Nanobody mutations against a putative Circoviridae replication protein

The target was a putative viral replication protein from Circoviridae sp., possibly a single domain of it: MSKQVIGRTFIGTLNNPTEHYPDITPAEYLEAWRTRAGAEYVTGQLEKGQEGTVHIQFFVQWKKPTKKAITALKKHCKHAHFELVKVNNGADDYCNKEDTRVEGPWEYGLKPARKNLKGDTRRRNE

The starting binder was this nanobody, numbered sequentially along its chain: QVQLVETGGGLVQPGGSLRLSCTASGFTLGDHFTTWYRQAPGKQRELVAVIPPFSNDANYTDSVRGRFTISRDNTKNMVYLQMNSLKPEDTAVYYCNVFSNDSWGQGTQVTVSS

Folding the sequences together gives this model.
């Protein structure tokens, strides 16, 4: 039953980022997912929730056909928690929510097209 | 296989309250970002509320902030949406889910009408 969670799209949470990475900014942390971990796209921000914990909330995606196991993501950042995103129904927007934002948002790379919930003829500009 | 079931919808007057429940089989809700979405007729499904795993630092879309509260009870493997000060614009089918699941339940209808 315990199958390895693999996919190309994840939501991640890094609690207490300055405790773990005192010498880099949240923007630099996010960009490293693209520049060092090979993600196609990352977006996120520094947040403070109702319980007062400061965290980086982020959305990260790799280009097809690349798939990553959570264990591979943990090799880049062992302190973050990850959840697979199977269909993006707003996970990226959640990572840019304004009401808990301390700093950001930051966005790096090529933002993927989101599948329409109601379906329509998709335009192409290729 | 993950299954999520929404209950607690109904017909209420403007200003009224409802509490929706989300139950799951086959996994533990407390380990996931648990979400509430809603879909009004002719509109796209929208994210309403999210509660992250391992904390109660919930977040809400602007139109419901201060009126709706998402919460969890890990001893019952349940997540709730308390909806207060309901408005006609809150009329929709409400769904719960987790980001790692790509299937939707039947949802629960909320109708706010005088």
């Amino acid at each position: 039953m315990s199958k390895q969670v693999i996919g190309r799209t994840f939501i991640g949470t890094l609690n207490n980022p300055t405790e773990h990475y005192p010498d880099i900014t949240p923007a630099e942390y996010l960009e490293a997912w693209r520049t060092r971990a090979g993600a196609e796209y990352v977006t996120g921000q520094l947040e403070k929730g109702q319980e007062g914990t400061v965290h980086i909330q982020f959305f990260v995606q790799w280009k097809k056909p690349t798939k990553k196991a959570i264990t591979a993501l943990k090799k880049h950042c062992k302190h973050a928690h990850f959840e697979l995103v199977k269909v993006n129904n707003g996970a990226d927007d959640y990572c840019n929510k304004e009401d808990t934002r301390v700093e950001g948002p930051w966005e790096y790379g090529l933002k993927p097209a989101r599948k329409n919930l109601k379906g329509d003829t998709r335009r192409r500009n290729e | 296989q993950v299954q999520l079931v929404e209950t607690g919808g109904g017909l209420v007057q403007p200003g009224g309250s409802l509490r929706l429940s989300c139950t799951a089989s086959g996994f533990t809700l407390g380990d996931h970002f648990t979400t509430w979405y809603r879909q009004a007729p002719g509109k796209q499904r929208e994210l309403v509320a999210v509660i992250p795993p391992f904390s109660n630092d919930a977040n809400y879309t602007d139109s419901v902030r201060g009126r709706f509260t998402i919460s969890r009870d890990n001893t019952k493997n349940m997540v709730y949406l308390q909806m207060n000060s309901l408005k006609p614009e809150d009329t929709a089918v409400y769904y719960c889910n987790v980001f790692s699941n790509d299937s939707w339940g039947q949802g629960t209808q909320v109708t706010v009408s005088s």

All structures and binding effects here were computed, and none was measured experimentally.

Round 1. D57T changed a CDR2 aspartate that lay against target G49 and E51 and hydrogen-bonded to the E51 backbone, close to that residue's negative charge. With threonine in place, predicted affinity was about unchanged, so the starting design remained the baseline. T57 kept touching G49 and hydrogen-bonded to target E51 and the Q50 backbone. Relieving the like-charge pairing apparently gave little net benefit.

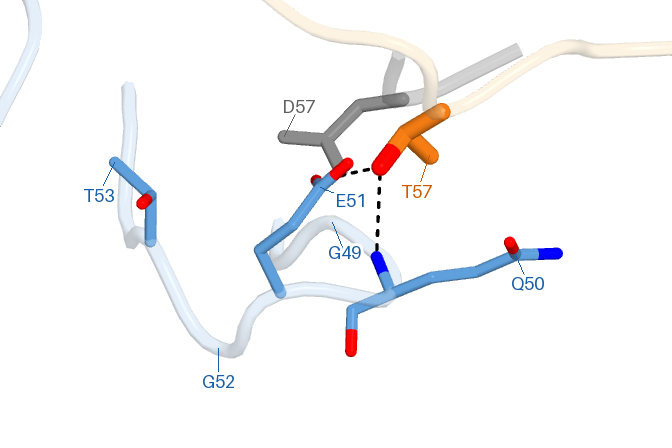
D57T near target G49, Q50 and E51, with the old side chain gray, the new one orange and target residues blue. Dashes in these pictures mark polar contacts in a single prediction; the description keeps to bonds found in a majority of the models.

Round 2. D57H replaced the same aspartate beside target G49 and E51. It made predicted binding weaker and was dropped. Histidine rested on target G49, Q50 and T100 but formed no hydrogen bond, suggesting that a short polar side chain suited this loop better than a ring.

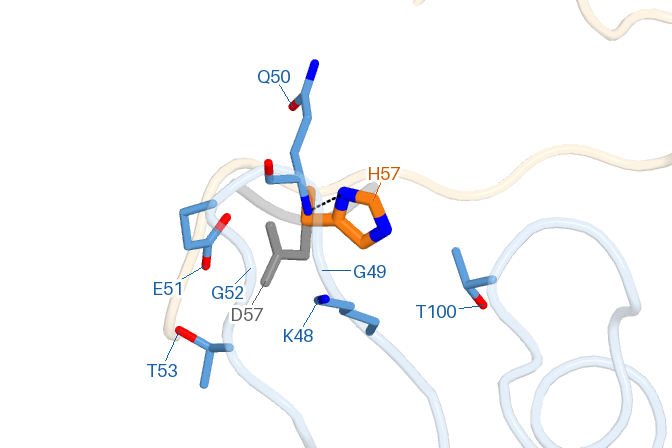
D57H with target G49, Q50, E51 and T100.

Round 3. F33L altered a CDR1 phenylalanine that packed against target I11, E83 and Y94, with a backbone hydrogen bond to E83. Compared with the baseline, it was predicted to reduce affinity sharply, and F33 stayed. The complex could not be modelled reliably. Leucine is hydrophobic too, but probably could not span that patch as a flat ring did.

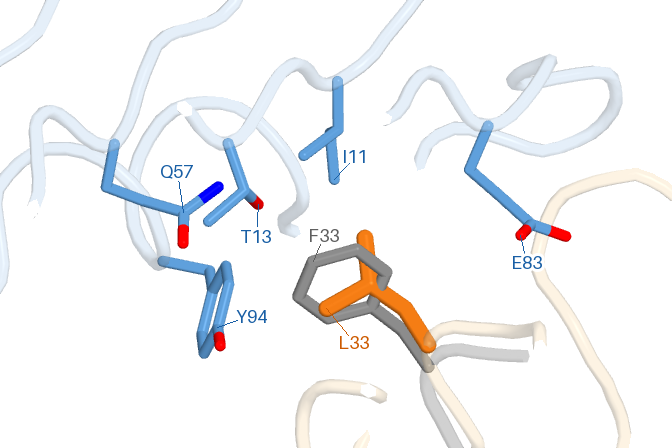
F33L among target I11, E83 and Y94.

Round 4. F99H changed a CDR3 phenylalanine that sat on target I11 and A91 while its backbone hydrogen-bonded to E83 and K86. With histidine included, the binder was expected to underperform the baseline badly, so the mutation was discarded. No dependable binding arrangement emerged. A smaller, polar ring was likely a poor partner for these nonpolar side chains.

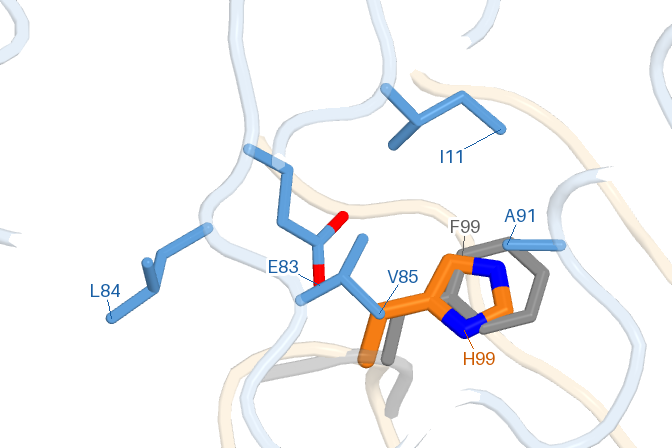
F99H beside target I11, E83 and A91.

Round 5. F99I swapped that ring on target I11 and A91 for a branched aliphatic group. Against the baseline, the variant lost on predicted affinity and was set aside. I99 touched target I11 and E83 and made backbone hydrogen bonds with K86 and V87, but no longer reached A91. Binder S100 also lost its backbone bond to E83. The site seemed to need size as well as hydrophobicity.

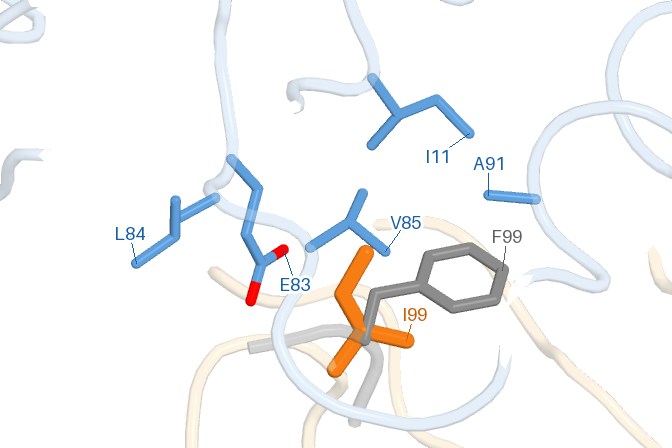
F99I with target I11, E83, V85 and A91.

Round 6. H32Y replaced a CDR1 histidine that leaned on target E83 and hydrogen-bonded to it. Following the mutation, the modelled complex was about equally stable, and the baseline kept H32. Tyrosine preserved the packing without the hydrogen bond, and binder S100 lost its side-chain bond to E83. Those bonds were apparently not decisive.

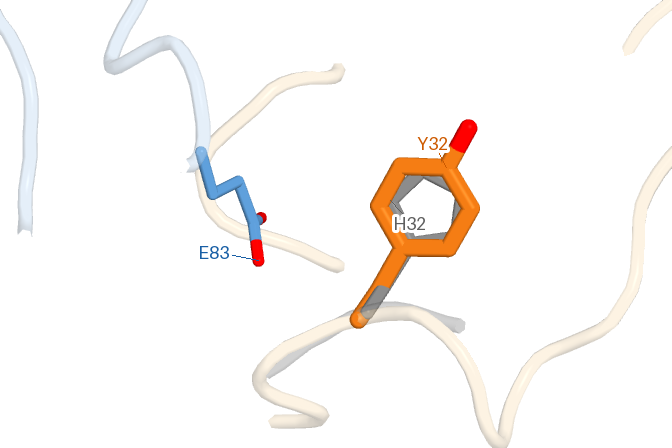
H32Y next to target E83.

Round 7. S100R changed a CDR3 serine that packed against and hydrogen-bonded with target E83 and L84. Once arginine was in the sequence, predicted affinity was lower, so serine stayed. R100 kept the L84 contacts but lost those to E83, and formed no salt bridge despite the opposite charge. It was probably too long to sit where serine had.

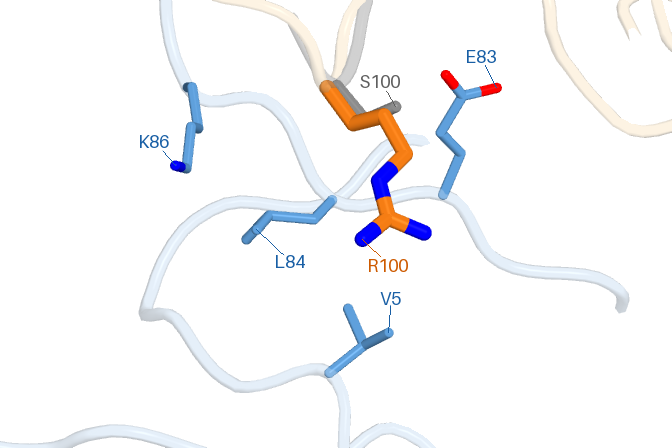
S100R near target E83, L84 and K86.

Round 8. F33M put a flexible side chain in place of the ring lying on target I11, E83 and Y94. It made predicted binding far weaker and was rejected. As with leucine, there was no trustworthy model of the complex, which strengthened the inference that this position needed aromatic shape.

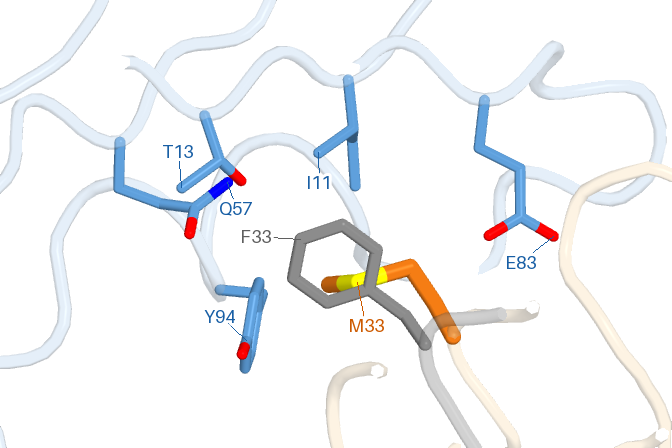
F33M among target I11, E83 and Y94.

Round 9. F99W enlarged the CDR3 ring that contacted target I11 and A91. Compared with the baseline, it was predicted to enhance affinity, and it was carried forward. Tryptophan held on to I11, A91 and the K86 backbone while adding target V85, G90 and Y94. Filling more of this largely nonpolar site likely outweighed the backbone bond to E83 and binder S100's contacts with E83, all absent from this model.

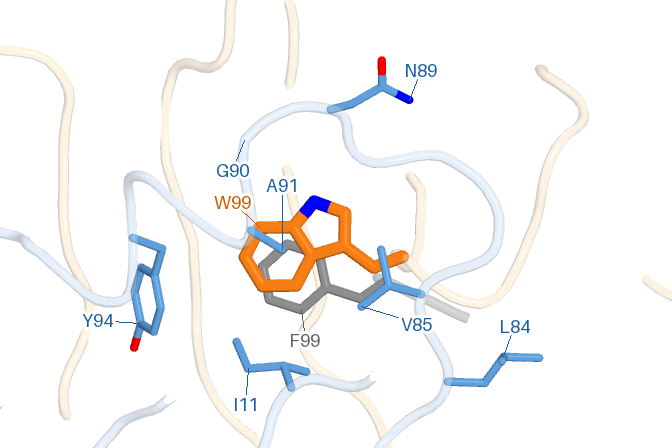
F99W with target I11, V85, G90, A91 and Y94.

Round 10. P52N replaced a CDR2 proline that only grazed target Y94. With asparagine included, the binder was expected to outbind the baseline, so P52N joined F99W. The amide hydrogen-bonded to target T13 and Q57, which proline could not do. Nearby, binder F54 gained contacts with target T13 and N15, and binder S55 with target H55, although binder D57 left target G49 and binder N59 left Y94. The loop seemed to have settled around a new polar anchor.

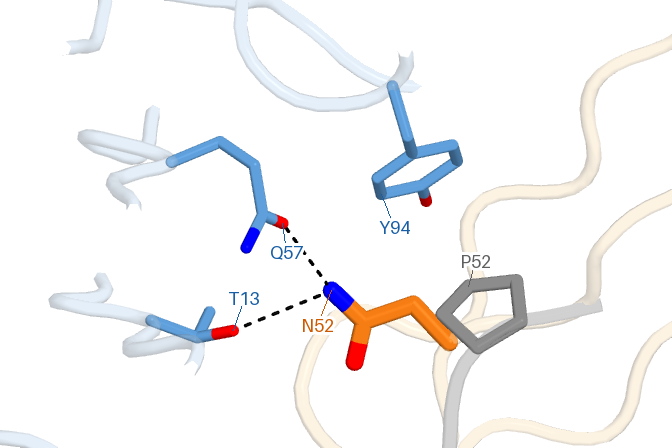
P52N near target T13, Q57 and Y94.

Round 11. F54L changed a CDR2 phenylalanine that packed on target T13 and H81, with a backbone hydrogen bond to N15. Against the baseline, the variant lost on predicted affinity and was not kept. Leucine retained only H81, and binder S55 came away from target H55. A broad ring was probably needed to bridge T13 and H81.

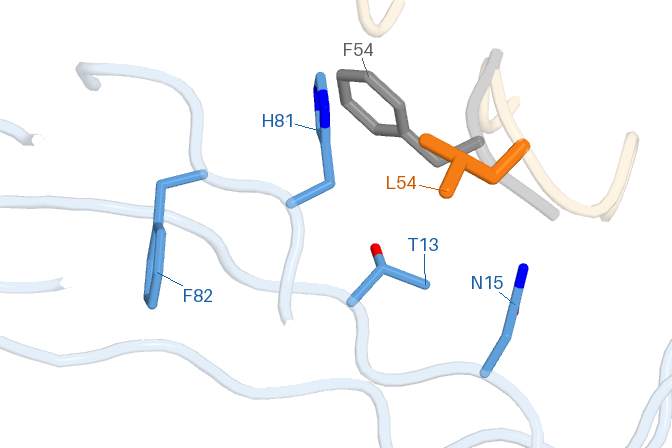
F54L with target T13, N15 and H81.

Round 12. N52Y replaced the asparagine that hydrogen-bonded to target T13 and Q57. Following the mutation, the complex was predicted to be much less stable, and N52 stayed. The binder could not be placed with any confidence. Tyrosine was presumably too bulky for a spot that accommodated a small amide.

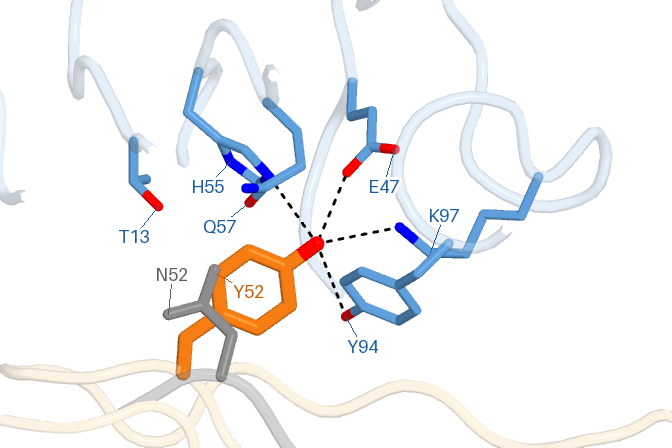
N52Y among target T13, H55, Q57 and Y94.

Round 13. F54W enlarged the ring resting on target T13 and H81. Once tryptophan was in the sequence, predicted affinity was higher, and this became the baseline. W54 kept that packing and the backbone bond to target N15, and added a hydrogen bond to H81. Binder D57 also gained contacts with target Y94 and T100, while binder N59 lost a bond to target D99. The indole likely helped by combining a wide face with an NH donor.

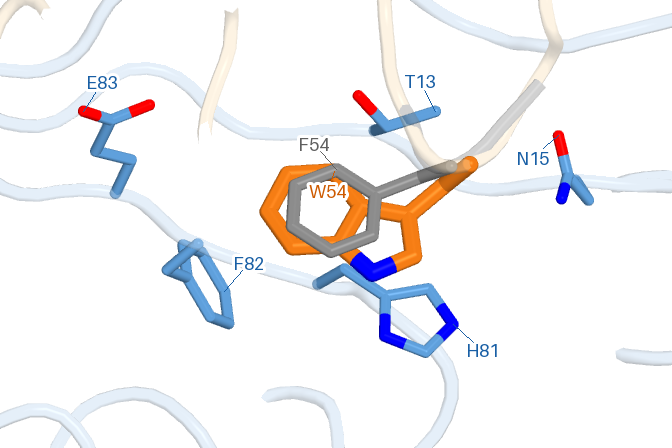
F54W with target T13, N15 and H81.

Round 14. V98P changed a CDR3 valine that scarcely reached target E83. It made predicted binding essentially no different, so valine was retained. Proline was just as peripheral, which probably explained the tolerance, and binder Y37 lost its hydrogen bond to the target N89 backbone at no evident cost.

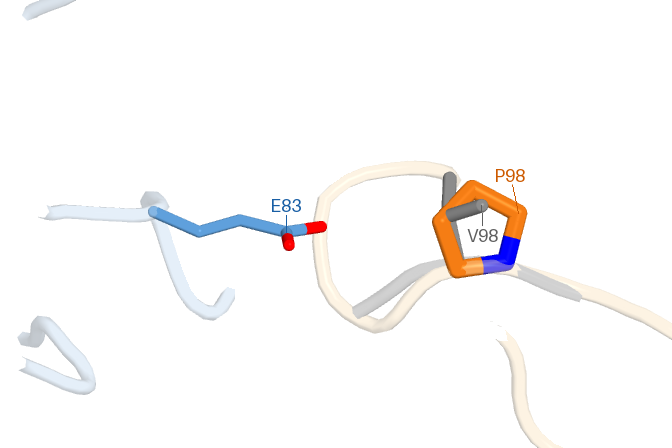
V98P near target E83.

Round 15. N52G removed the side chain that bonded to target T13 and Q57. Compared with the baseline, it was predicted to reduce affinity greatly and was dropped. Glycine made only a backbone hydrogen bond to target Y94. Binder W54 lost its bond to target N15, binder S55 its contact with target H55, and binder Y37 its bond to target N89. Losing the anchor while adding flexibility probably unsettled CDR2.

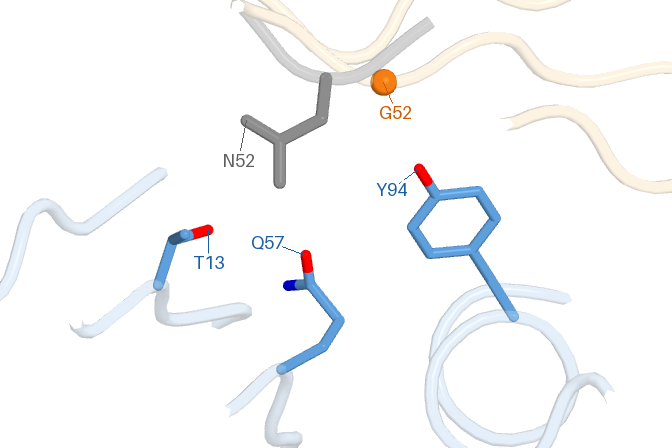
N52G with target T13, Q57 and Y94.

Round 16. D57G removed an aspartate whose surroundings had shifted since round 2. Though near the like-charged target E47, it now formed a salt bridge with K97, packed on H55 and T100, and hydrogen-bonded to T100 and, through its backbone, Y94. With glycine included, the binder was expected to underperform the baseline, so D57 stayed. G57 held no lasting contact, and a new salt bridge between binder D102 and target K86 apparently could not compensate.

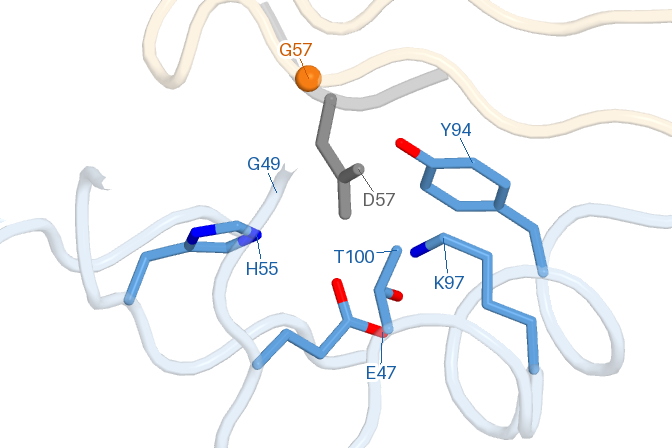
D57G near target E47, H55, Y94, K97 and T100.

Round 17. D57W put a large ring in place of the aspartate paired with target K97 and T100. Against the baseline, the variant lost heavily on predicted affinity and was discarded. Tryptophan lay on target G49, Q50 and T100, much as histidine had, without the salt bridge or hydrogen bonds. Neighboring binder residues gained contacts, but bulk seemed a poor substitute for polar pairing here.

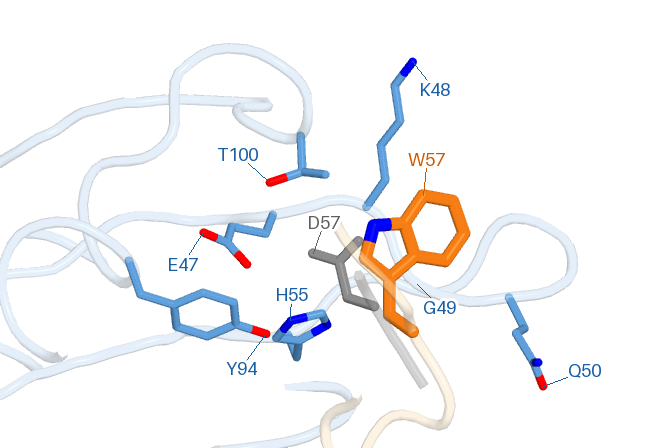
D57W with target G49, Q50, Y94 and T100.

Round 18. W99L shrank the tryptophan that covered target I11, V85, G90, A91 and Y94. Following the mutation, the modelled complex was less stable, and W99 stayed. Leucine kept the backbone bonds to target E83 and K86 but packed only on I11 and E83. Binder F33 also lost contact with target Q57, and binder Y37 its bond to target N89. Like isoleucine, leucine probably left the site underfilled.

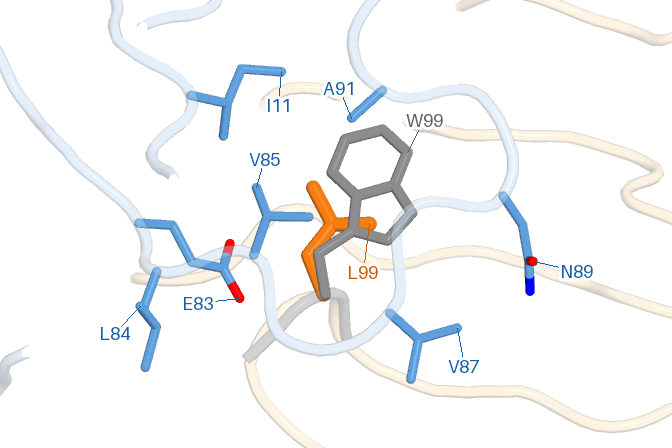
W99L among target I11, E83, V85 and A91.

The best design carried P52N, F54W and F99W, had a confidently modelled interface, and was predicted to bind far better than the start: QVQLVETGGGLVQPGGSLRLSCTASGFTLGDHFTTWYRQAPGKQRELVAVINPWSNDANYTDSVRGRFTISRDNTKNMVYLQMNSLKPEDTAVYYCNVWSNDSWGQGTQVTVSS

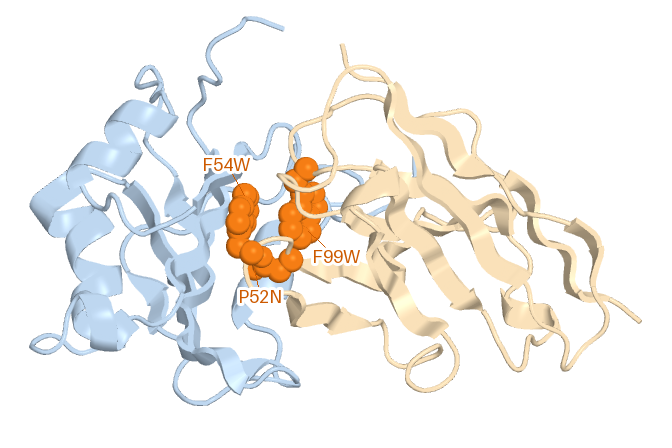
The whole final complex, with the target pale blue, the binder pale orange and side chains that differ from the start as orange spheres.

For this target, the predictions favored aromatic side chains at three binder positions: phenylalanine at 33 over target I11, E83 and Y94, tryptophan at 99 between target I11, V85, A91 and Y94, and tryptophan at 54 across target T13 and H81. They favored small polar residues alongside: asparagine at 52 for target T13 and Q57, aspartate at 57 for target K97 and T100, and serine at 100 for target E83 and L84. Binder positions 32 and 98 tolerated the substitutions tried. The changes to avoid, according to the models, were aliphatic replacements for the key rings, histidine at 99, bulky residues at 52, 57 or 100, and glycine at 52 or 57.